Target, a PepSY domain-containing protein: MSNPSSPTSATSAPEVGTPVDRLSDFVGARAGQAENAIQERGYRFVKADNSSGDAVYSYWQEIDTQYCVVIRTAEGRYDSIIYNGAAGNCQP

Starting antibody Fv, numbered sequentially along each chain: VH: EVKLVESGGDLVKPGGSLKLSCAASGFTVSDYTMSWVRQTPDKRLEWVATIYRGGGRTYYPDSVKGRFTISRDNAKNTLYLQIDSLKSEDTAIYFCARNNLNKGMEYWGQGTSVTVSS VL: DIVMTQSPATLSVTPGDRVSLSCRASQTILAFLHWYQQKSHESPRLLIKFASTLMSGIPSRFSGSGSGSDFTLSINSVEPEDVGVYYCQNDYRFPYTFGGGTKLEIK

The two are predicted to dock like this:
Amino acid sequence: MSNPSSPTSATSAPEVGTPVDRLSDFVGARAGQAENAIQERGYRFVKADNSSGDAVYSYWQEIDTQYCVVIRTAEGRYDSIIYNGAAGNCQP
Amino acid sequence: EVKLVESGGDLVKPGGSLKLSCAASGFTVSDYTMSWVRQTPDKRLEWVATIYRGGGRTYYPDSVKGRFTISRDNAKNTLYLQIDSLKSEDTAIYFCARNNLNKGMEYWGQGTSVTVSS
Amino acid sequence: DIVMTQSPATLSVTPGDRVSLSCRASQTILAFLHWYQQKSHESPRLLIKFASTLMSGIPSRFSGSGSGSDFTLSINSVEPEDVGVYYCQNDYRFPYTFGGGTKLEIK
């Protein structure tokens, strides 16, 4: 069951790595300035991973589809915003 | 038009030092993340240094950390790689590259050849 | 370090064949995987970023797929100009390691 709250037939998530068109204008934006705007567009923060040393990977759930989104932040700016598959891919 | 031209490759003895240059045109080096990648004689590619745009934080793999130093000179629009304590395994063609933000290496120079031989 | 393993080492094909090149990462790298083509006596050329996004100017016969630790570069119908070595690269965390390459050649 890929979309438990969906009223329609299950649809497959966009291919992992696909740019999130609804957030494409935030690529290059300062991370601290865009966070509220991202939430207002229907994304819920799930977790962040700082372990790489040169980038932060934050995981966001797209509320209307339940898809997982990964935002990479480097040097204080979002450098990629891509789909990471179904909701389970955002879980620890 | 984006162009990258490496120079400074040479034949050197183990333990020696060399400074490679990468002259950039068509863009300002400090506005972009820049990298050095080497290709060894067996055709394998190895990333060896990155300098981030703006503040210029640098990163290196353990194989070269402490021996290699990436830097740039904004007045000359030139990227550098200082390579010290050279070893035979440093023999390679050295490419400079411009990253697309932190994405892959979109623009590459033609490379400069370093040979470390006793 | 993340080890990138490419297979096969060499792929000999006839023009028009559909081919698939494999790249495996030793741990998950999500979709932070890039593909490069290097033709003889040339510098590498970025073909595909983030596993599946084709770079501008790259022919549509090229495509990429996969995520996590298993990735595939596909060429729908090989052309003679596609001869070269194809490399995958981890862009998830440093060191940004490359695979050993797959050499594509025409029989």

All structures and effects on binding described here were computed rather than measured, and are best read as plausible estimates.

## Trial 1: heavy 53 and light 50

Changing heavy R to Q at position 53 and light F to W at position 50 gave a design that underperformed the start in silico. Glutamine removed a positive charge near target R77, and tryptophan extended the packing from target S80 to G17, P19 and I82. Heavy L101 also settled against target D79, while light F94 lost contact with target D54. These mostly favorable-looking shifts did not explain the decline.

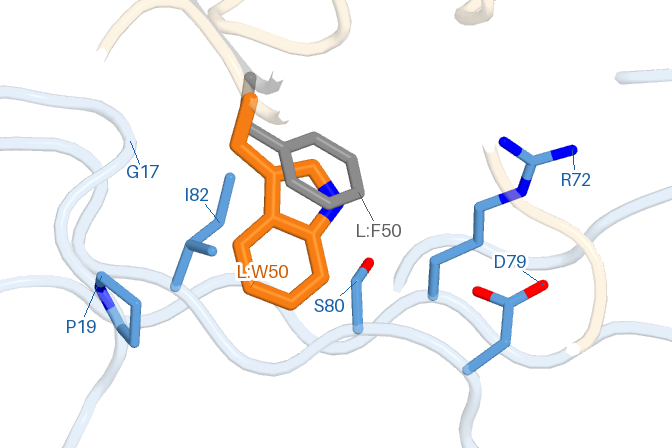
Light F to W at position 50, with the old side chain gray, the new one orange and target residues, including G17, P19, S80 and I82, blue. Throughout, dashed lines are the polar contacts of just the one model drawn; some don't hold up in repeat predictions, and the text doesn't count them.

## Trial 2: heavy 52 and light 50

Heavy Y to L at position 52, combined with light F to H at position 50, underperformed the start in silico. Leucine still lay against target E75, and histidine traded packing on target S80 for a hydrogen bond to it and contact with I82. However, heavy R57 lost its salt bridge to target E75, and light R93 and Y96 lost hydrogen bonds to target S51 and D54, respectively. These losses may have outweighed the gains.

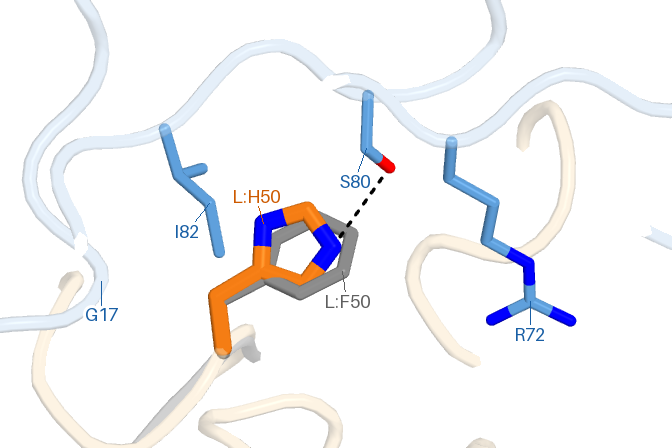
Light F to H at position 50, near target S80 and I82.

## Trial 3: light 31

With light A to P at position 31, the design underperformed the start in silico by a wide margin. Proline kept alanine's contact with target V16 and added V70 and I82. Light L30 replaced light S67 against target V16, and light Y92 gained a hydrogen bond to target D49, but light F32 lost target I82. Proline's constrained backbone may have distorted the loop that positioned this neighboring aromatic ring.

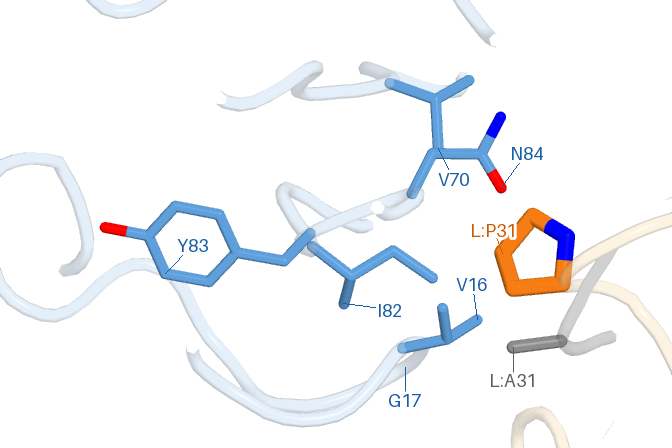
Light A to P at position 31, with target V16, V70 and I82.

## Trial 4: heavy 57

The change of heavy R to P at position 57 underperformed the start in silico. Both residues touched target E75, but only arginine could form a salt bridge with it. Losing this charge pair was a likely cause, although proline may also have strained the loop.

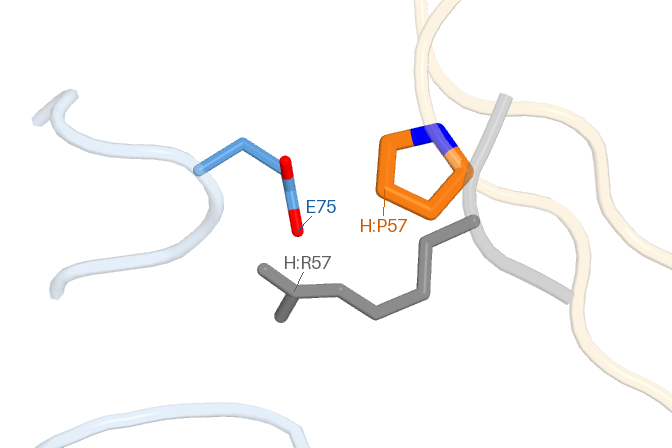
Heavy R to P at position 57, beside target E75.

## Trial 5: heavy 101 and light 94

Together, heavy L to M at position 101 and light F to R at position 94 roughly matched the start in silico and were not kept. Leucine had only grazed target V27 and D79, whereas methionine packed against D79 and made a backbone hydrogen bond to R72. Arginine retained contact with target D54, adding a salt bridge and a backbone hydrogen bond. Light R93 lost its hydrogen bond to target S51, possibly offsetting these gains.

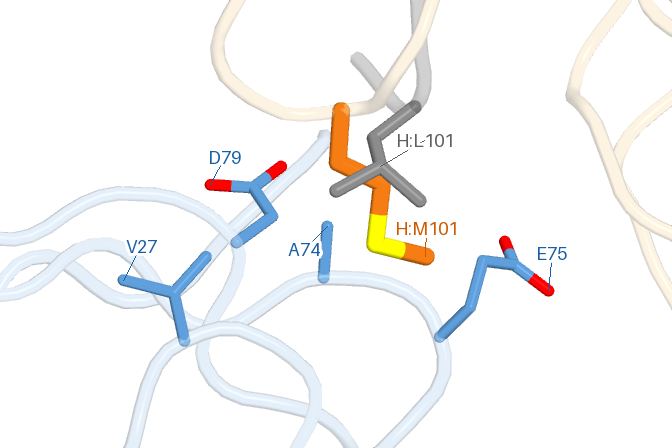
Heavy L to M at position 101, near target V27 and D79.

## Trial 6: light 92

A variant with light Y to N at position 92 underperformed the start in silico. Asparagine preserved the backbone hydrogen bond to target Y57 and added another hydrogen bond, but gave up tyrosine's packing against that residue. Although heavy L101 gained contact with target D79, the aromatic packing was apparently worth more.

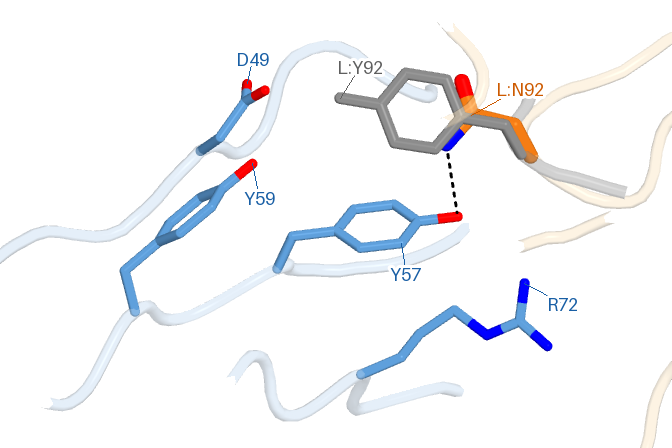
Light Y to N at position 92, with target D49, Y57 and Y59.

## Trial 7: light 93

After light R to V at position 93, the design underperformed the start in silico. Valine stayed against target S52, but its nonpolar side chain could not reproduce arginine's hydrogen bond to target S51. Light F94 also lost contact with target D54, suggesting a looser fit along this polar target loop.

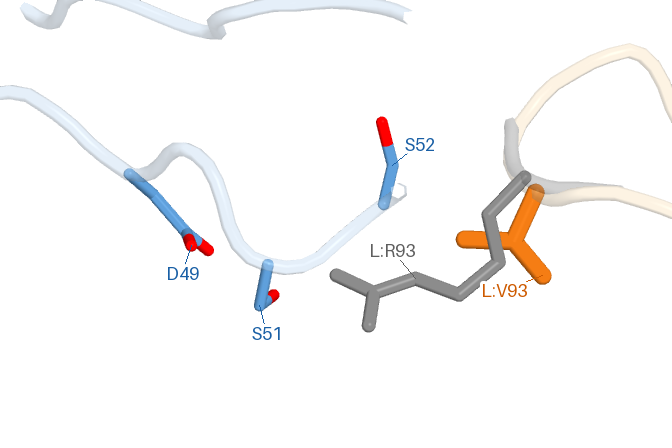
Light R to V at position 93, beside target D49, S51 and S52.

## Trial 8: heavy 52

Made alone, heavy Y to L at position 52 underperformed the start in silico. Either side chain packed against target E75, so the local contacts offered little explanation. As in trial 2, light R93 lost its hydrogen bond to target S51, hinting at an indirect effect. The leucine could therefore have contributed to that earlier decline.

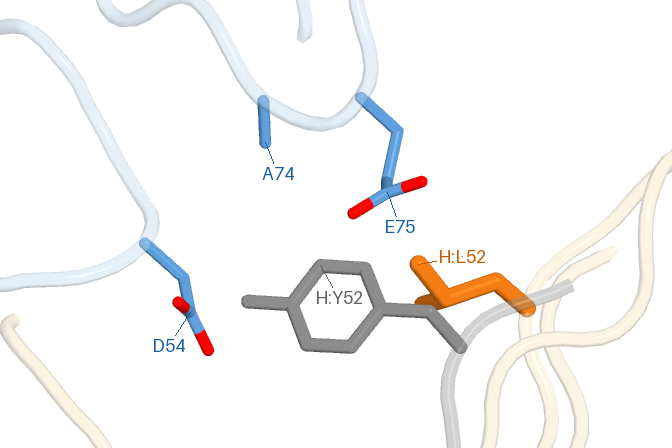
Heavy Y to L at position 52, near target A74 and E75.

## Trial 9: light 32 and 94

Light F to Y at position 32, paired with light F to M at position 94, outperformed the start in silico, and both changes were carried forward. Tyrosine kept the ring's packing against target Y57, V70, R72 and I82 while adding a hydrogen bond to S80. Methionine preserved contact with target D54, and heavy Y52 gained contact with target A74. The added hydroxyl was a plausible source of the improvement, but neither change was tested alone.

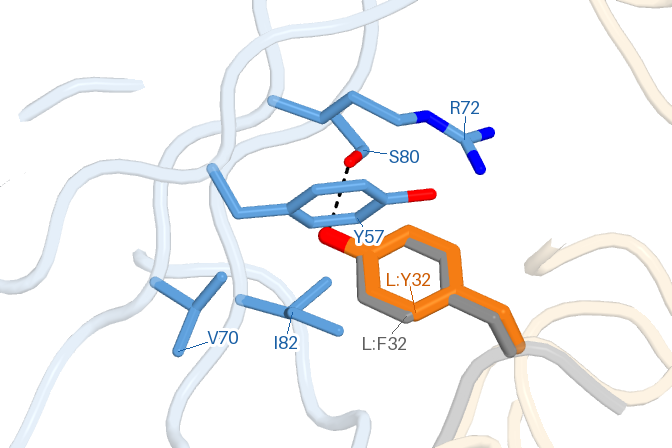
Light F to Y at position 32, among target Y57, V70, R72, S80 and I82.

## Trial 10: heavy 59

Heavy Y to W at position 59 was on a par with the best design so far in silico and was not retained. The larger ring kept contact with target D54 and reached G53, but lost tyrosine's hydrogen bond to E75. Heavy Y52 also lost target A74, so gains and losses may have cancelled.

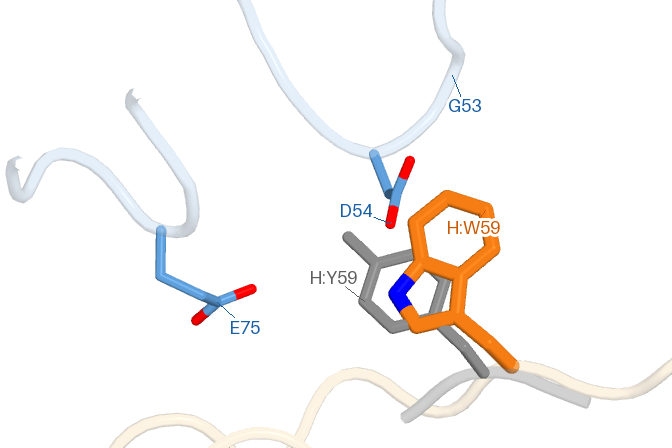
Heavy Y to W at position 59, with target G53, D54 and E75.

## Trial 11: light 94

Changing light M to I at position 94 left performance in silico about level with the best design so far, and methionine stayed. Both residues rested against target D54, suggesting that this contact depended little on side-chain shape.

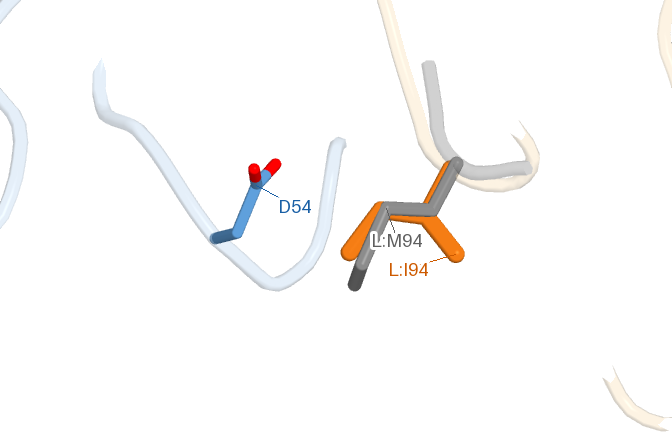
Light M to I at position 94, beside target D54.

## Trial 12: heavy 103 and light 53

The combination of heavy K to D at position 103 and light T to M at position 53 underperformed the best design so far in silico. Lysine had formed a salt bridge with target D54 and packed against R72, whereas the short, acidic aspartate made no stable contact. Methionine packed against target P19, which threonine had only brushed. The lost salt bridge was a plausible cause, though the two changes were not separated.

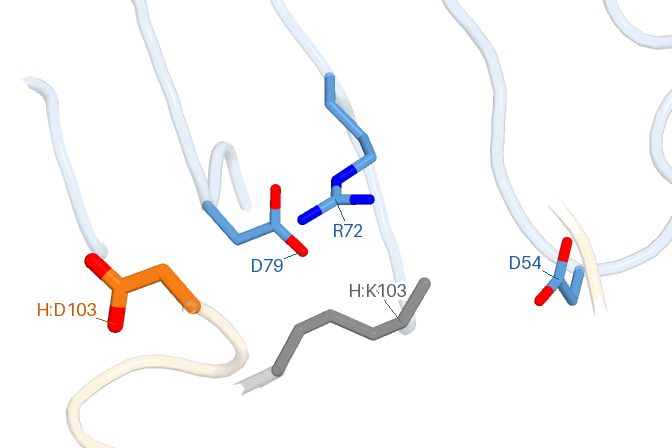
Heavy K to D at position 103, near target D54, R72 and D79.

## Trial 13: light 32

With light Y to E at position 32, the variant greatly underperformed the best design so far in silico. Tyrosine had packed against target Y57, V70, R72 and I82 and hydrogen-bonded to S80. The glutamate variant could not be placed reliably on the target, leaving its contacts unknown. A carboxylate was probably a poor substitute for a ring on this largely hydrophobic patch, even with target R72 nearby.

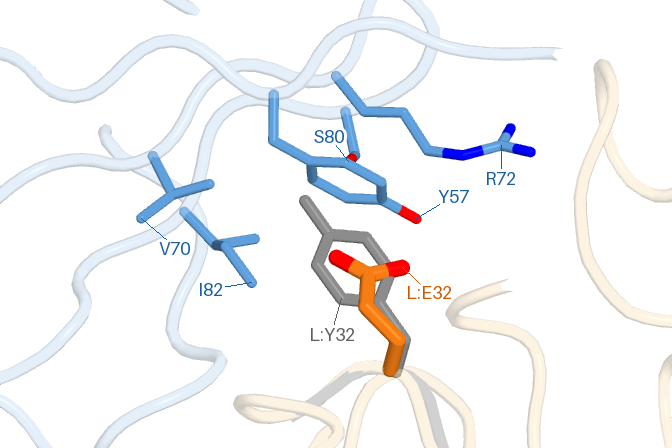
Light Y to E at position 32, with target Y57, V70, R72, S80 and I82.

## Trial 14: heavy 103

Heavy K to R at position 103 outperformed the best design so far in silico and was carried forward. Like lysine, arginine formed a salt bridge with target D54 and lay against target R72 despite their like charges. The unchanged contacts did not explain the gain, although a flat guanidinium group can pair well with a carboxylate and stack on another arginine.

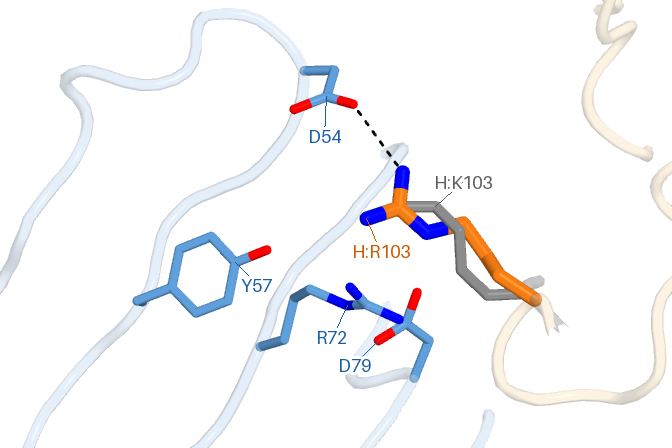
Heavy K to R at position 103, beside target D54 and R72.

## Trial 15: light 52

A variant carrying light S to P at position 52 outperformed the best design so far in silico, and the change was kept. Proline maintained serine's contact with target E15 and added G17. Its ring may have fitted this target loop more closely or steadied the binder's own backbone.

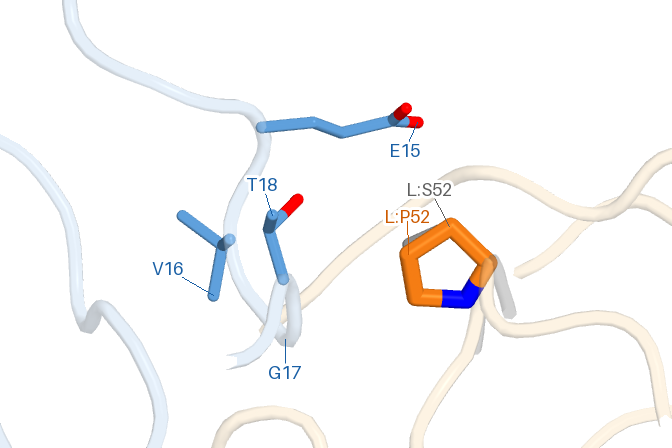
Light S to P at position 52, along target E15, V16, G17 and T18.

## Final design and target preferences

The best design overall far outperformed the start in silico. It carried light F to Y at position 32, S to P at position 52 and F to M at position 94, plus heavy K to R at position 103.

Final sequence: VH: EVKLVESGGDLVKPGGSLKLSCAASGFTVSDYTMSWVRQTPDKRLEWVATIYRGGGRTYYPDSVKGRFTISRDNAKNTLYLQIDSLKSEDTAIYFCARNNLNRGMEYWGQGTSVTVSS VL: DIVMTQSPATLSVTPGDRVSLSCRASQTILAYLHWYQQKSHESPRLLIKFAPTLMSGIPSRFSGSGSGSDFTLSINSVEPEDVGVYYCQNDYRMPYTFGGGTKLEIK

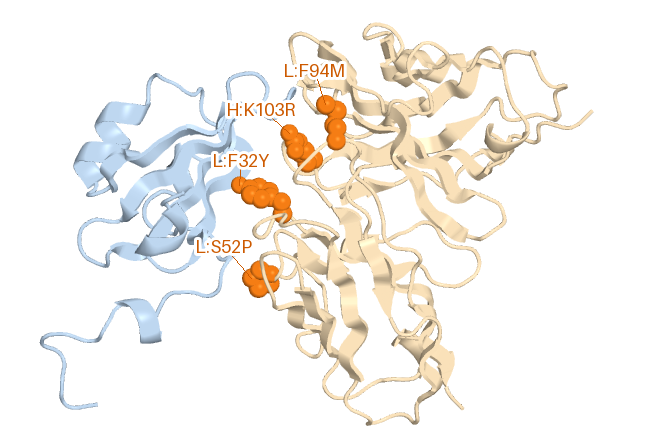
The final complex, with the target pale blue, the binder pale orange and side chains differing from the start shown as orange spheres.

On the target's strands, the predictions favored aromatic rings: light Y32 against target Y57, V70, R72 and I82, within hydrogen-bonding reach of S80, and light Y92 against target Y57. Light F50 covered target S80 and I82, and light D91, never varied, paired with target R72.

Along the target's polar loops, they favored long, basic side chains: heavy R103 at target D54, heavy R57 near target E75 (although without a salt bridge in the final model), and light R93 at target D49 and S51. Tyrosine was preferred to leucine at heavy 52, proline suited light 52, and light 94 appeared tolerant.

The predictions argued most strongly against glutamate at light 32 and proline at light 31. They also disfavored proline at heavy 57, valine at light 93, and trading aromatic packing for a hydrogen bond at light 92.